Mutating a minibinder against a YCII-related domain-containing protein

The target is a YCII-related domain-containing protein.

Target sequence: MTQSFFLIQYVQTGSNALREEKRGEHIAYRKGLGEALALAGPLLDDEGRPVGSVIILAAGSKADADRLATGDPFVEAGLLALESIKPMRIAAMVPPRP

Starting binder sequence: SDDPFLAKGEAMTEKELVKYIRKELKLYKKHPDSPDAPLMKLWTVTLKFIAMEKHGVNVKLDFSN

The two are predicted to dock like this:
């Protein structure tokens, strides 16, 4: 099965208190994605405060990427709302080294 | 040179690339708390895509420690 990268953006729509309550479920969700979750992180405003999230998923279709992305407990709880899903390719990248 | 390292991966033979992917996974696992770990994961998955696209090989990756 051929896989592609999908760039997925979320906007934050819920409180930090509910976010902390659901944090453990969110961590378990991300661990369960395994190699399908290629990259994840918060989107920040100019002051460094989180205003959303972005992930890169490896999936066989946009429909599979959508299913994986909306299965996040943060989405189910209304803490993140799915804003966009776009296929993408990595054209250039410097090898990361610790 | 500013050549993307991905072009080098695309030039590798199947055996070279599979070996390189496994080496990169091992390096990722050695540095689980590195600030670079997210990019190391992305890098390793991208190399896996090249292996499938160029050689038809599915390299299974387990990023857990």
């Amino acid at each position: 099965m051929t896989q592609s990268f999908f760039l997925i953006q979320y906007v934050q729509t819920g409180s930090n208190a509910l976010r902390e309550e659901k944090r453990g479920e969110h961590i378990a969700y991300r661990k369960g994605l395994g190699e399908a979750l290629a990259l994840a992180g918060p989107l920040l405003d100019d002051e460094g405060r989180p205003v959303g999230s972005v992930i890169i998923l490896a999936a066989g279709s946009k429909a599979d990427a959508d299913r994986l992305a909306t299965g996040d407990p943060f989405v189910e709880a209304g803490l993140l709302a799915l804003e966009s899903i776009k296929p993408m390719r990595i054209a250039a990248m410097v090898p990361p080294r610790p | 040179s500013d050549d993307p390292f991905l072009a080098k991966g695309e030039a590798m033979t199947e055996k070279e690339l599979v070996k390189y992917i496994r080496k990169e996974l091992k390096l990722y696992k050695k540095h689980p708390d590195s600030p670079d770990a997210p990019l190391m994961k992305l890098w390793t998955v991208t190399l896996k895509f090249i292996a499938m696209e160029k050689h038809g090989v599915n390299v299974k990756l387990d990023f857990s420690n």

All structures and binding effects here are computed by a model, not measured.

1. Q: I'm worried L42Q might wreck binding. Should I be?

A: Yes, binding is predicted to worsen, so the starting binder remains the working design, the best so far. The mutation puts a polar amide in place of a hydrophobic side chain in helix 3. Neither binder is placed reliably on the target, so contacts cannot explain the loss.

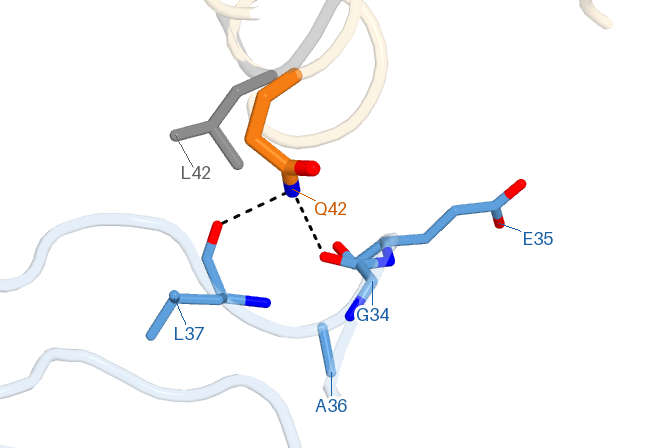
L42Q near target Gly34 to Leu37, with the old binder overlaid on the new pose, the old side chain gray, the new one orange and target residues blue. The close-ups each come from a single predicted structure, whose polar contacts are dashed; some don't hold up in repeat predictions, and the text doesn't count them.

2. Q: Does the L61Q variant bind the target less well than the working design?

A: Yes, it is predicted to bind less well and is dropped. A binder loop loses a nonpolar side chain, but how either version docks is uncertain.

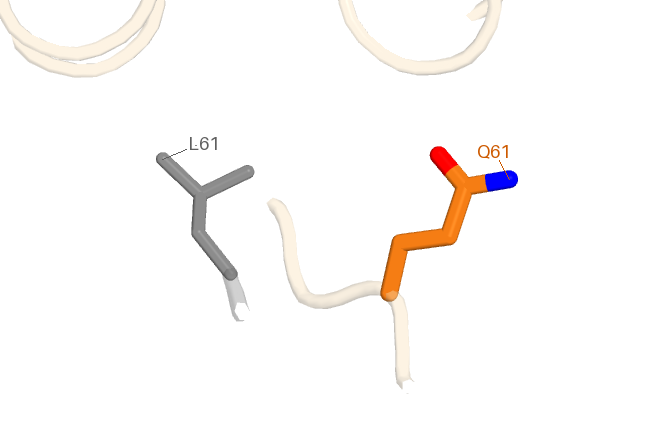
L61Q, with the old binder overlaid on the new pose and no target residue close enough to draw.

3. Q: Would M40S with K41G be a step backward for this binder?

A: Yes, predicted binding worsens, and neither is kept. Serine and glycine may destabilize helix 3, though there is no dependable pose and the two effects cannot be separated.

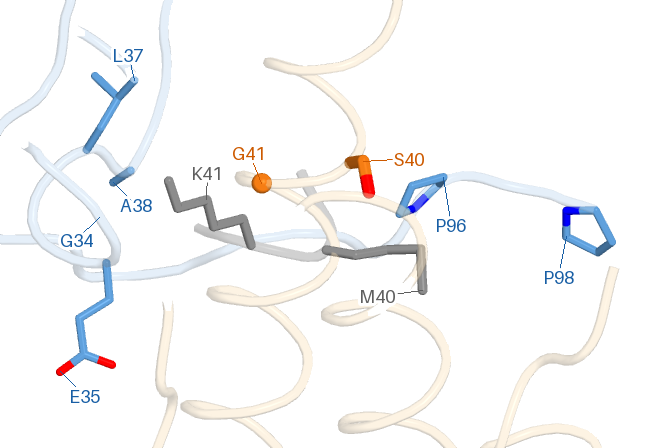
M40S and K41G with target Gly34, Glu35, Leu37, Ala38, Pro96 and Pro98.

4. Q: Should I worry that L42M might spoil binding?

A: Yes, weaker binding is expected, so binder Leu42 stays. Both methionine and glutamine fare worse here, hinting that leucine's branched shape matters, but the docking is too uncertain to confirm it.

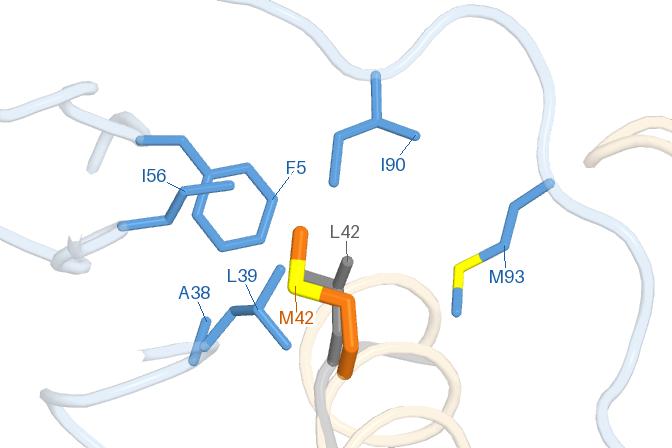
L42M with target Phe5, Ala38, Leu39, Ile56, Ile90 and Met93.

5. Q: Does the K48P variant bind less well than the working design?

A: Yes, less well in the prediction, and it is set aside. Proline lacks a backbone NH and may disrupt helix 3, an inference with no trustworthy contacts behind it.

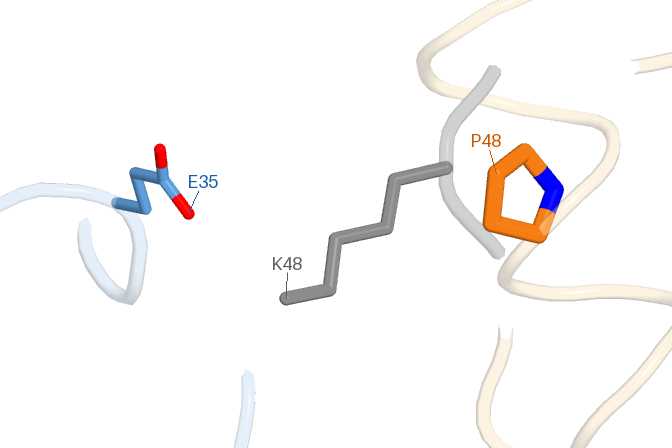
K48P with target Glu35.

6. Q: Would F5H with N58D set this binder back?

A: No, it is a predicted step forward and becomes the working design. The binder now takes a credible pose, with its His5 in helix 1 resting against target Pro95 and its loop residue Asp58 making no lasting contact. A flat histidine ring suits proline's surface, but neither mutation is tested alone, so neither can claim the gain.

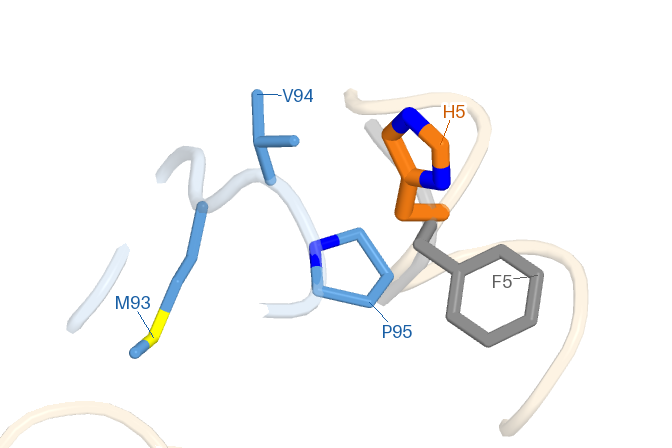
F5H with target Met93, Val94 and Pro95.

7. Q: I'm concerned L6M could damage binding. Should I be?

A: Yes, binding is predicted to weaken, so leucine stays. Binder Leu6 in helix 1 lies against target Ile90, Ala91 and Ala92, and with methionine the pose becomes uncertain. This nonpolar stretch may prefer a branched, less flexible side chain.

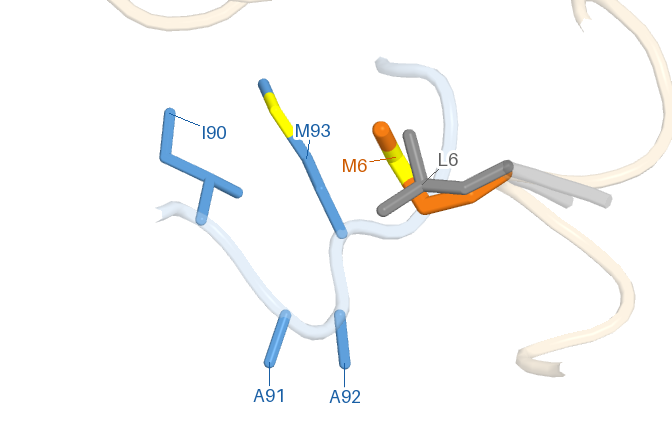
L6M with target Ile90 to Met93.

8. Q: Is the L27A variant a weaker binder than the working design?

A: Yes, it is modelled as weaker and is discarded. Binder Leu27 in helix 2 meets target Arg97 and Pro98. Alanine is probably too short to reach them, and the variant has no reliable placement.

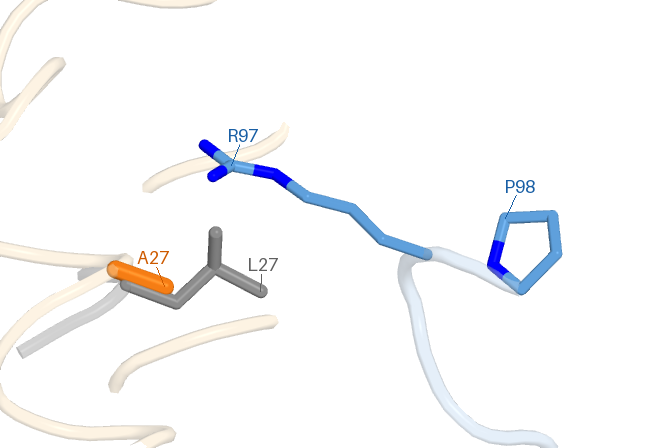
L27A with target Arg97 and Pro98.

9. Q: Would L39A with M40I be a step backward?

A: Yes, a large one in predicted binding, and both are dropped. In helix 3, binder Leu39 touches target Met93 and Pro96, while binder Met40 touches Pro96 and Pro98. The variant loses its defined pose. Shortening one side chain and branching the other may spoil this nonpolar fit, though either could be responsible.

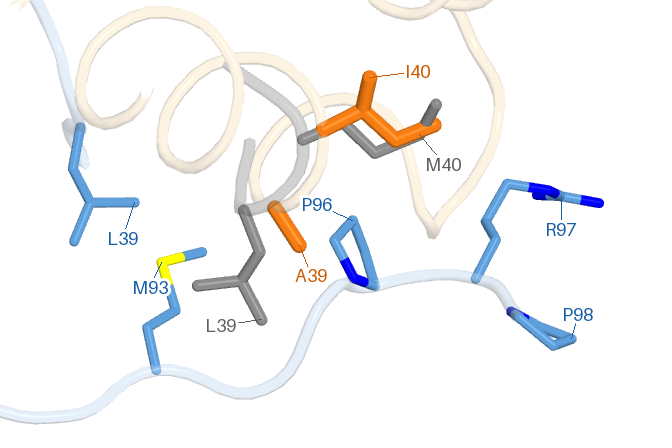
L39A and M40I with target Leu39, Met93 and Pro96 to Pro98.

10. Q: I'm worried L61F might ruin binding. Should I be?

A: Yes, binding is predicted to worsen greatly, so leucine remains. Binder Leu61 leans on target Glu35, whereas the variant cannot be placed with confidence. Since glutamine also fared worse, this position may need both leucine's shape and its nonpolar character.

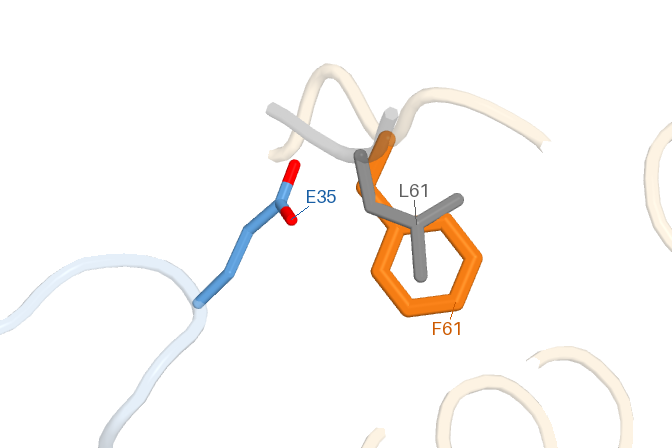
L61F with target Glu35.

11. Q: Does the K48N variant bind less well than the working design?

A: Yes, far less well by prediction, and it is rejected. Binder Lys48 forms a salt bridge with target Glu35. Asparagine is shorter and uncharged, so losing that pairing plausibly explains why no clear pose remains.

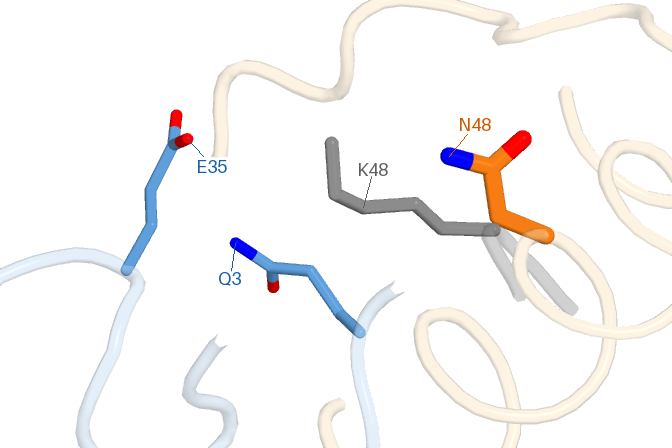
K48N with target Gln3 and Glu35.

12. Q: Would G9A be a step backward for this binder?

A: No, it is a large predicted step forward and joins the working design. Neither glycine nor alanine at this helix 1 position keeps contact with the target, so the effect looks indirect, perhaps through a steadier helix. Elsewhere, binder Val45 gains packing against target Ala38, while target Glu35 gains packing from binder Lys48 and a hydrogen bond from the Leu61 backbone. Binder Asp3 loses its hydrogen bond to the target's Met93 backbone, and binder Asp36 leaves target Pro98.

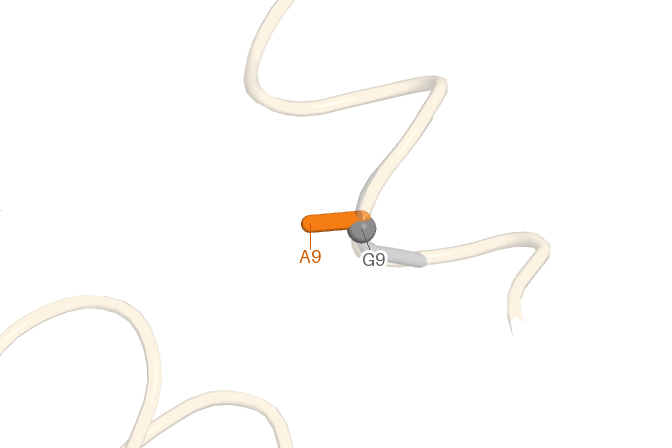
G9A, with no target residue near enough to draw.

13. Q: Should I worry that L27F with L39I might wreck binding?

A: Yes, binding is expected to decline, and the pair is left behind. Binder Leu27 rests on target Pro98, but Phe27 only grazes Arg97. Binder Ile39 keeps leucine's contacts with target Met93 and Pro96. Binder His31 and Leu42 also lose target Pro98 and Ile56, respectively. Poorer packing may explain the decline, but neither mutation is isolated.

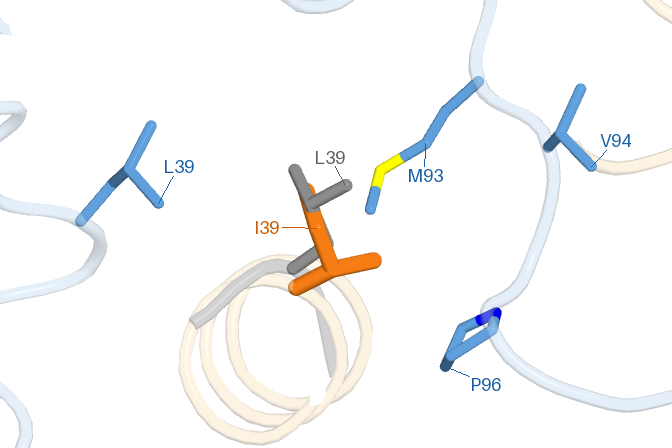
L39I with target Leu39, Met93, Val94 and Pro96.

14. Q: Does the K23E variant bind less well than the working design?

A: No, it is predicted to bind about as well, and the working design is unchanged. Neither side chain at this helix 2 position steadily touches the target, which probably explains why reversing the charge matters so little.

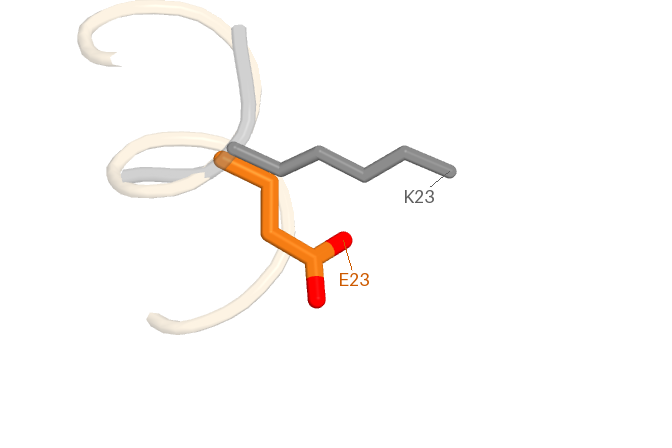
K23E, with no target residue within drawing range.

15. Q: Would F63K set this binder back?

A: Yes, predicted binding falls sharply, so phenylalanine stays. The binder's loop residue Phe63 lies against target Glu35, while lysine finds no lasting partner despite its complementary charge. Binder Leu42 also loses its backbone hydrogen bond with target Ala38 and its contact with Ile56, and binder Lys48 loses its packing against target Glu35. The ring may help seat the wider interface.

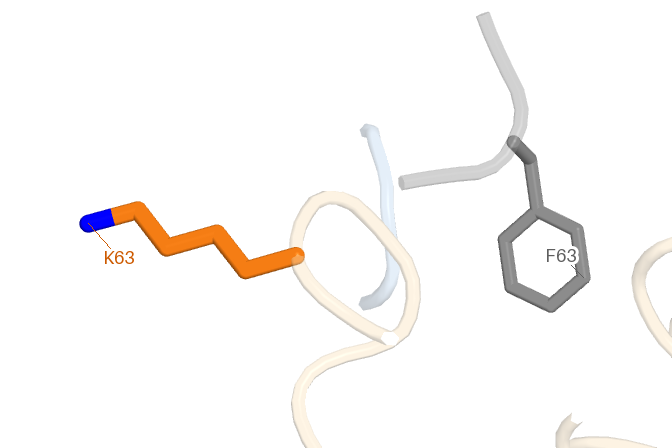
F63K, with the old binder overlaid on the new pose and no target residue close enough to draw.

16. Q: I'm worried D36N might harm binding. Should I be?

A: No, it is predicted to enhance binding and is carried forward. In helix 3, binder Asp36 touches target Pro96, whereas Asn36 hydrogen-bonds to the backbone of target Arg97. Binder Ser34 also gains contact with target Pro98. A neutral amide, able to donate hydrogen bonds, may suit this end of the target better than a negative charge.

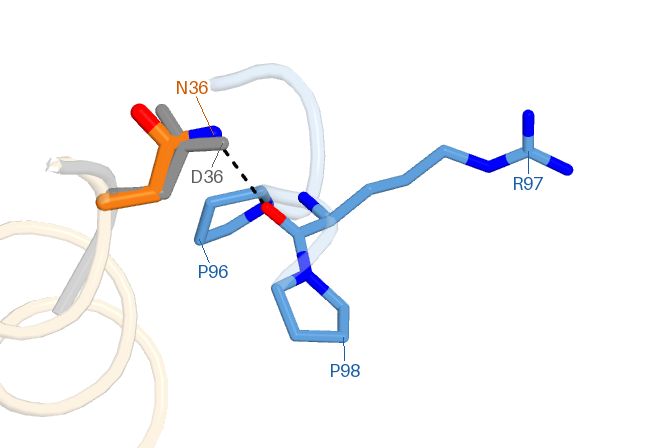
D36N with target Pro96, Arg97 and Pro98.

17. Q: Does the N36Q variant bind less well than the working design?

A: No, computed binding is about the same, and Asn36 is retained. Binder Gln36 trades the hydrogen bond for packing against target Pro96 and Arg97. That packing may compensate, or being uncharged may matter more than the bond itself.

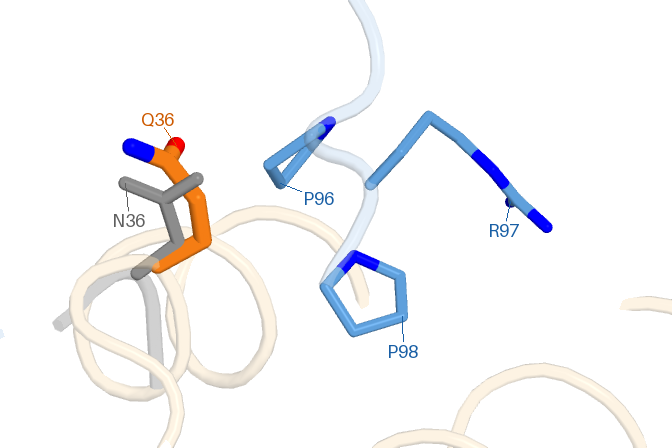
N36Q with target Pro96, Arg97 and Pro98.

18. Q: Would F49Q be a step backward?

A: No, the prediction is more like standing still, and it is not adopted. Binder Phe49 in helix 3 touches target Gln3, Ser4, Phe5 and Ala58. Glutamine keeps only Ser4 and Phe5, suggesting that the ring's extra contacts add little.

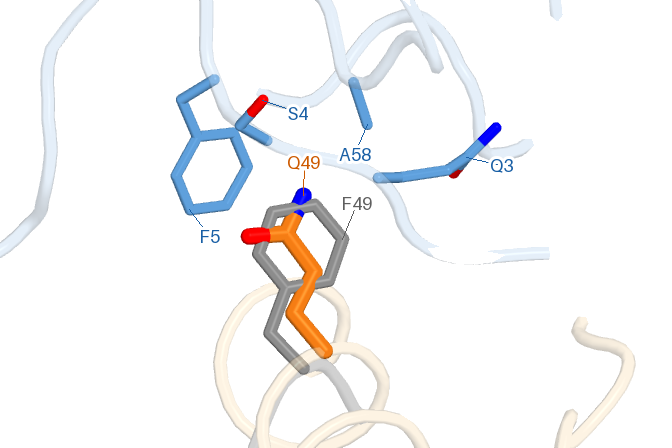
F49Q with target Gln3, Ser4, Phe5 and Ala58.

The best design overall carries F5H, G9A, D36N and N58D and is predicted to bind far better than the start.

Final sequence: SDDPHLAKAEAMTEKELVKYIRKELKLYKKHPDSPNAPLMKLWTVTLKFIAMEKHGVDVKLDFSN

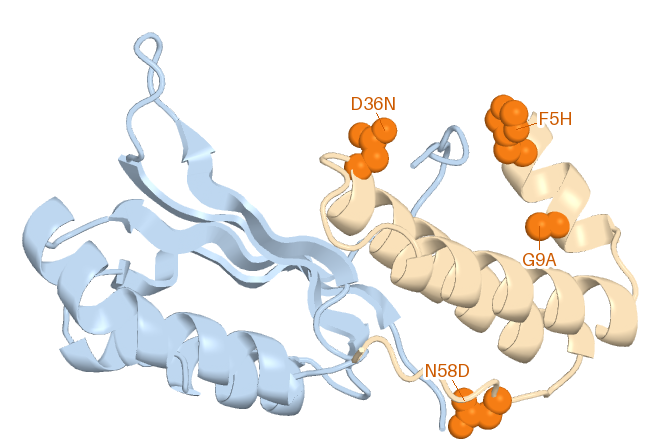
The final complex, with the target pale blue, the binder pale orange and side chains that differ from the start as orange spheres.

The predictions favor a binder that lays a largely nonpolar helix 3 across the target. Binder Leu42, Val45 and Thr46 together cover target Phe5, Ala38, Ile56 and Ile90, and binder Lys41 hydrogen-bonds to the target backbone at Gly34 and Leu37. The target's tail, Ile90 to Pro98, is met by the binder's rings at His5 and Trp43 and its aliphatic side chains at Leu6, Leu27, Leu39 and Met40. Around target Glu35, the favored binder residues are a positive Lys48 and nonpolar Leu61 and Phe63. A neutral amide at binder position 36 and helix-friendly alanine at 9 are also preferred.

Binder positions 23 and 49 tolerate the mutations tried. The predictions argue against replacing binder leucines 6, 42 and 61, even with the hydrophobic alternatives tested, trimming Leu27, or altering Leu39 and Met40 together, and strongly against giving up the charge at 48 or the ring at 63.